The starting design is an antibody Fv that rests against riboflavin kinase from Methanobacteriales, using loops from both chains. All structures and binding effects described here are computed, and none has been measured.

Target sequence: MRLNGEVTTGLGKAAFFLSQDFYVENFIANCGFKPFPGTLNVIVDDKYLKEINEVKDNCENIIEPDEGFGAVKYIKAVLNDEINGAIVFPAKTQHTENYLEFIAEAKLRDELNLEDGDTVTIEF

Starting design: VH: QITLKESGPTLVKPTQTLTLTCTFSGFSADSDDELLSWIRQPPGKALEWLASIGDEYIKINNPSLKSRLTVTKDTSKNQVVLTMTNMDPVDTATYYCARIDLEGPDSRAFDIWGQGTLVTVSS VL: DIQMTQSPSSLSTSVGDRVTITCRASQDVDEFLAWYQQKPGKAPKLLIYAADKLQSGVASRFSGSGSGTDFTFTISSLQPEDVATYFCQQGLSFIFTFGQGTKLEIK

Backbone model:
Amino acid sequence: MRLNGEVTTGLGKAAFFLSQDFYVENFIANCGFKPFPGTLNVIVDDKYLKEINEVKDNCENIIEPDEGFGAVKYIKAVLNDEINGAIVFPAKTQHTENYLEFIAEAKLRDELNLEDGDTVTIEF
Amino acid sequence: QITLKESGPTLVKPTQTLTLTCTFSGFSADSDDELLSWIRQPPGKALEWLASIGDEYIKINNPSLKSRLTVTKDTSKNQVVLTMTNMDPVDTATYYCARIDLEGPDSRAFDIWGQGTLVTVSS
Amino acid sequence: DIQMTQSPSSLSTSVGDRVTITCRASQDVDEFLAWYQQKPGKAPKLLIYAADKLQSGVASRFSGSGSGTDFTFTISSLQPEDVATYFCQQGLSFIFTFGQGTKLEIK
């Protein structure tokens, strides 16, 4: 799947999870990179929501829960045809606000000189 | 309107266990959008962060103290409880409850504080 | 363990003067640096978060700048009510550390 979206301000909850050794170790093992402790947040058009929800519902890539750590679904993805990373779906988070959370090893705003409102492309 | 209030003993003897309670209001006890934290300040010294909790899946303790600290959340009472074992006179401090908003902008900063409670550790 | 070093430890200046306080992190903390004001017997009050963002309800004479390891806090024109101790705090990995503080007084 390939979509376009606009960069927006990130939320603190996702950054907290990415700071925890449990999730960091799982992303290293399953995705091959140590995530920067923060997400690139992307607003997408409503036309993508049905397909995104189908992908999320059928996703078998799960960091399983453990004592003190909730489950997280993830999908390996490519940002702007050049940056390997993943889309993350925390358990029980609604996507009615058309938000995707993208993680990578680099701080993507700095790496790609991104500002809020800039258009990015995600392929997964 | 979110409020935080610390309560507990004002005097503890060395080696005893300290139990402090932060009573909160203005948000759902079941919310994981509020990171509630314990931060202490010895008289005339810097603040030291102790532990943070959002729910059972969102917990972190200061690594330098983690063997002494337990933090829990009692949703039925709107309370976060700090337990700190083996108290020593150097642990004499004002103990604060404070919040980070995990739903708002990614600040990683404490925007709401309780008034604090002084705990003296003395024989 | 990320250490925060503030400078100066104390400062005495006049109403209307520009005040500058610096904070240095022992490691790169990106933009995750906050500034607090604390008056005697009171809890800290958040002034600046994410290095340069003004907290809601805080006067515009307070500002911050910097990223990485070197950060600056500025009061553009000192007011009498600004007599307090000021602290920096880093939060890069949600393991928080604070500076020792700068005591600000009026001559």

Numbering is sequential along each chain. Binder residues are marked heavy or light, and all others belong to the target. Heavy I58, heavy I60 and light F94 gather around F16, while heavy D32 and heavy D33 form salt bridges with K13. Light D30 and light E31 pair with K107. Each step mutates the template, the best design so far.

The first step changes I to T at heavy position 58, where isoleucine lies against F16 and F17. The computed binding call is no change, and the template stays. Threonine touches both rings too, which may explain the tolerance.

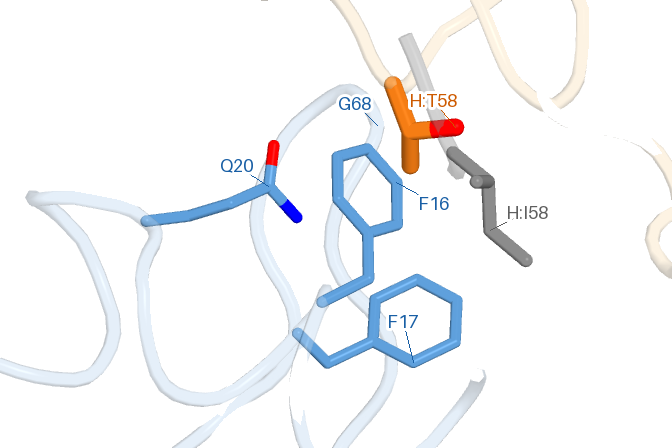
Heavy I to T at position 58 beside F16 and F17, with the old side chain gray, the new one orange and target residues blue. The close-ups each come from a single predicted structure, whose polar contacts are dashed; the text counts only contacts that most of the models share.

At light position 30, aspartate pairs with K107 but also sits near D110. Mutating D to Y should make binding tighter, and this variant becomes the template. Tyrosine rests on F36 and P37, suggesting that nonpolar contact and relief from charge repulsion outweigh the lost salt bridge.

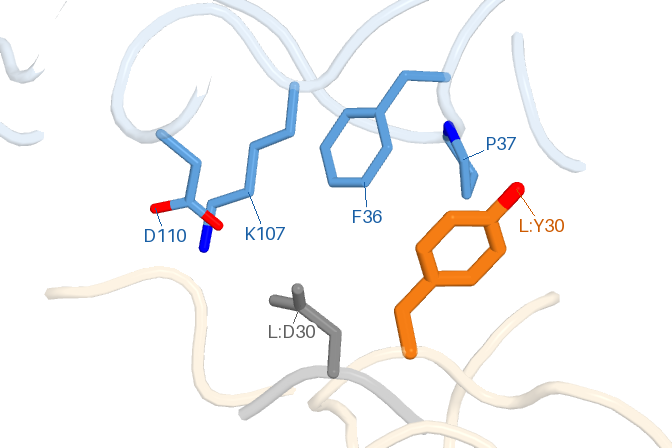
Light D to Y at position 30, with F36, P37, K107 and D110.

The next mutation is L to V at light position 92, which touches P37 and makes a backbone hydrogen bond to S19. It has no appreciable effect on predicted binding and is set aside. Valine keeps the bond but loses P37, so that contact appears dispensable.

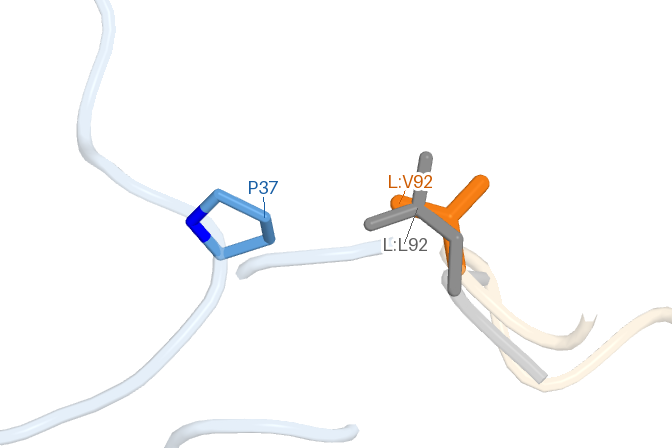
Light L to V at position 92, beside P37.

One step pairs I to E at heavy position 58 with L to I at heavy position 102. In the current template, the former touches K13 and F16, while the latter meets L11 and bonds to its backbone. Bearing both, the binder is expected to bind about as strongly, and neither is kept. Glutamate lies against F16 and F17, and heavy I102 transfers its contact and backbone bond to K13, perhaps an even exchange.

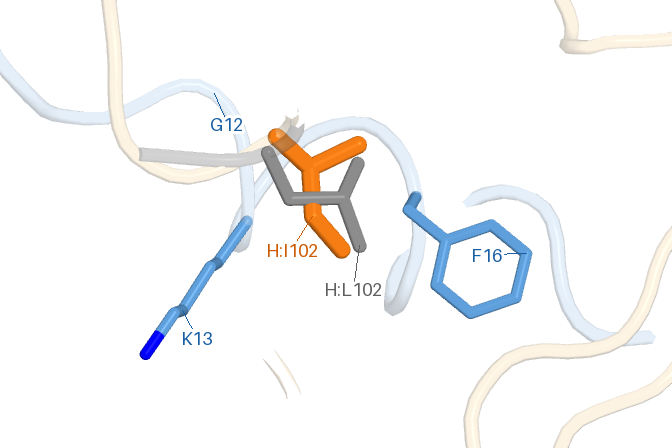
Heavy L to I at position 102 near G12, K13 and F16, with the old binder laid onto the new pose.

For I to V at heavy position 58, again replacing the isoleucine against K13 and F16, the computed call is a gain. The template takes the valine, which touches F16, G68 and F69, while light L92 picks up F36. A compact nonpolar side chain may let the surfaces settle together more closely.

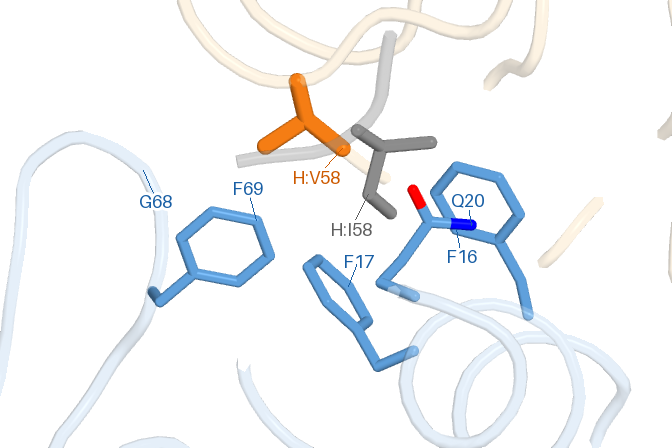
Heavy I to V at position 58 among F16, F17, G68 and F69, with the old binder laid onto the new pose.

Heavy R108 donates a hydrogen bond to the backbone of P37. Changing R to F here should make binding much weaker, so arginine stays. Phenylalanine meets A15 and F16, the pose shifts, and heavy V58 loses G68 and F69. The ring cannot supply the hydrogen bond, which probably helps to orient the binder.

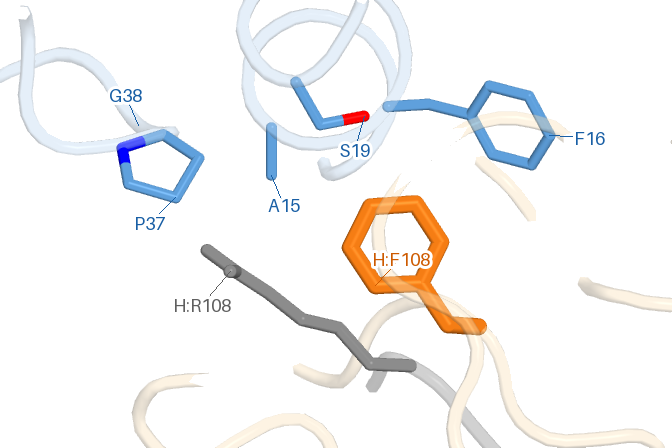
Heavy R to F at position 108, with A15, F16 and P37.

Another step combines L to Y at heavy position 35, which contacts F16, with S to I at light position 93, which grazes S19. Together they impair modelled binding and are dropped. Tyrosine still meets F16 and isoleucine reaches P37, but the binder moves, and heavy D55 replaces heavy D33 as a partner of K13. Added bulk may cause the shift, though neither mutation can be blamed alone.

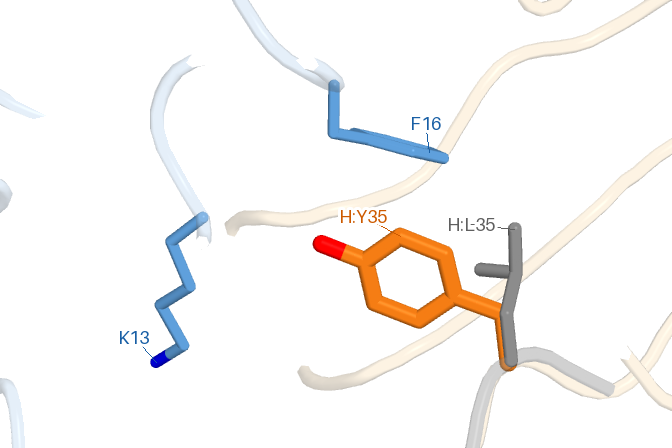
Heavy L to Y at position 35 near K13 and F16, with the old binder laid onto the new pose.

Next come G to L at heavy position 54, which has no stable target contact, and I to N at heavy position 60, which touches F16 and Q20. With both, the binder is predicted to bind more strongly and becomes the template. Leucine covers F16 and F17, and asparagine hydrogen bonds to Q20. Each plausibly suits its neighbours, but their contributions cannot be separated.

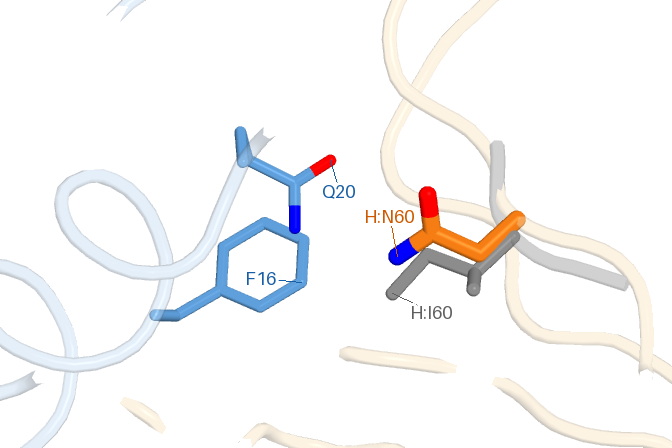
Heavy I to N at position 60, with F16 and Q20.

Heavy D106 sits against G12. The computed call for D to Y at this position is a loss, and aspartate is retained. Tyrosine only brushes T9, and the backbone bond between heavy G104 and G12 disappears, suggesting that the ring disturbs the loop's fit.

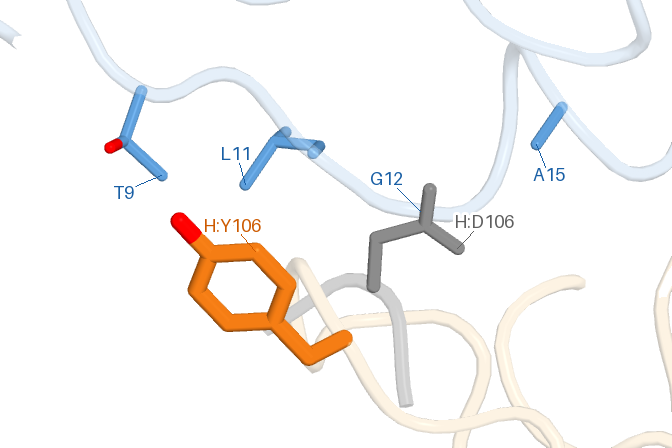
Heavy D to Y at position 106, with T9, L11 and G12.

Light Y30 now lies against F36 and K107. Reverting Y to D should weaken binding, so the template keeps tyrosine. Aspartate touches the same residues but brings its charge near D110, and light F32 loses K107. Although light E31 no longer sits close to D110, a neutral ring again seems the better match.

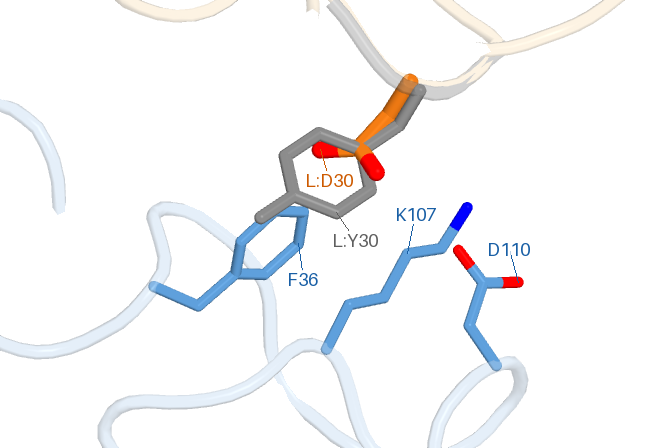
Light Y to D at position 30, with F36, K107 and D110.

The following step changes V to F at heavy position 58, where valine contacts F16, F17, G68 and F69. The mutation impairs predicted binding and is not kept. Phenylalanine adds Q20 and Y23 but loses G68. Reaching more residues apparently does not compensate for a poorer fit.

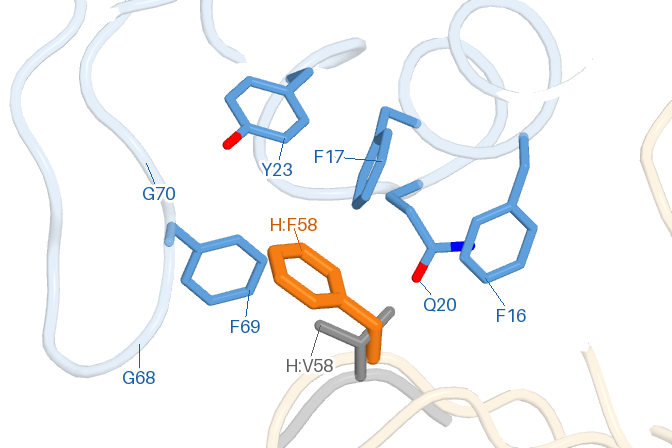
Heavy V to F at position 58, among F16, F17, Q20, Y23 and F69.

Heavy L102 touches K13 and F16 and bonds backbone to backbone with G12 and K13, while light F94 covers A15 and F16. Carrying L to F at the former and F to L at the latter, the binder is expected to bind less strongly, and the template stands. Both new side chains keep those neighbours, but heavy positions 102 and 104 lose their backbone bonds to the target. That loss may explain the result, although neither mutation is tested alone.

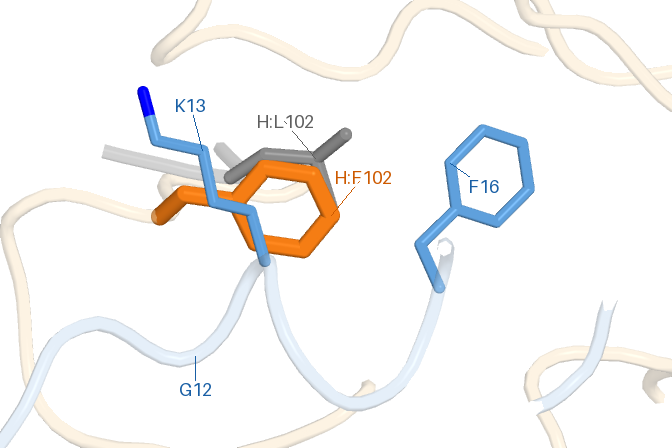
Heavy L to F at position 102, with G12, K13 and F16.

A further step joins D to W at heavy position 33, a salt bridge partner of K13, with Y to D at light position 30, beside F36 and K107. The computed call is a large loss, and both are discarded. Tryptophan lies on L11, K13 and Q94, while aspartate pairs with K107 near D110. The drop exceeds that of the light mutation alone, suggesting an added cost from replacing the bridge to K13 with a bulky ring.

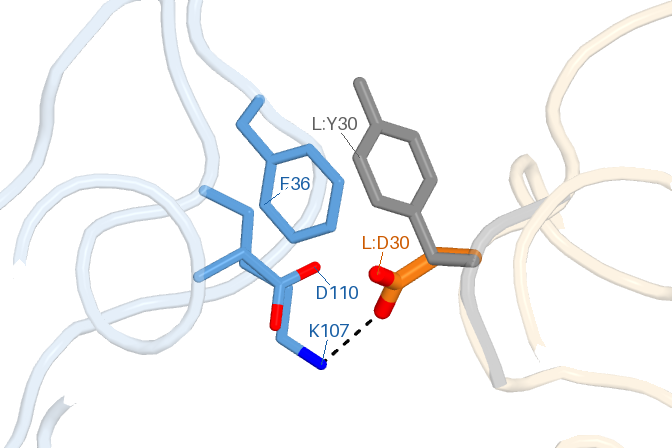
Light Y to D at position 30 in the paired variant, with F36, K107 and D110.

Heavy D32 also pairs with K13, and heavy Y57 leans on E67 and G68. Introducing D to N at the first and Y to Q at the second should leave binding about the same, and the template is unchanged. Heavy N32 makes a backbone hydrogen bond to K13, and glutamine keeps both of the tyrosine's contacts, which may be enough to compensate.

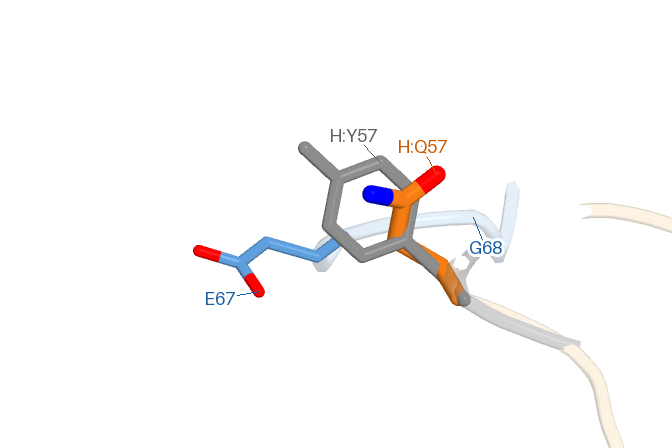
Heavy Y to Q at position 57, with E67 and G68.

The best design overall carries D to Y at light position 30, together with G to L at 54, I to V at 58 and I to N at 60 in the heavy chain. It is predicted to bind far better than the start, with a confidently modelled interface.

Final design: VH: QITLKESGPTLVKPTQTLTLTCTFSGFSADSDDELLSWIRQPPGKALEWLASILDEYVKNNNPSLKSRLTVTKDTSKNQVVLTMTNMDPVDTATYYCARIDLEGPDSRAFDIWGQGTLVTVSS VL: DIQMTQSPSSLSTSVGDRVTITCRASQDVYEFLAWYQQKPGKAPKLLIYAADKLQSGVASRFSGSGSGTDFTFTISSLQPEDVATYFCQQGLSFIFTFGQGTKLEIK

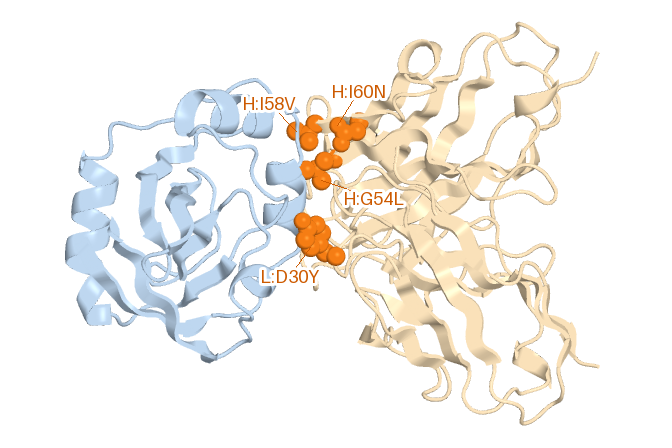
The final complex, with the target pale blue, the binder pale orange and side chains that differ from the start as orange spheres.

The predictions favor a binder that surrounds F16 and F17 with nonpolar side chains, here heavy L35, heavy L54, light F94 and a compact valine at heavy position 58, with heavy N60 offering an amide to Q20. Around this core they favor an acid at heavy position 33 for K13, arginine at heavy position 108 for the P37 backbone, and backbone bonds from heavy positions 102 and 104 to the G12 and K13 segment. Light position 30 does best with a neutral aromatic ring beside F36, whereas heavy positions 32 and 57 and light position 92 appear more tolerant. The models argue against an acid at light position 30, near D110, and against large rings at heavy positions 33, 58, 106 and 108, where new contacts tend to cost a polar bond or a close fit.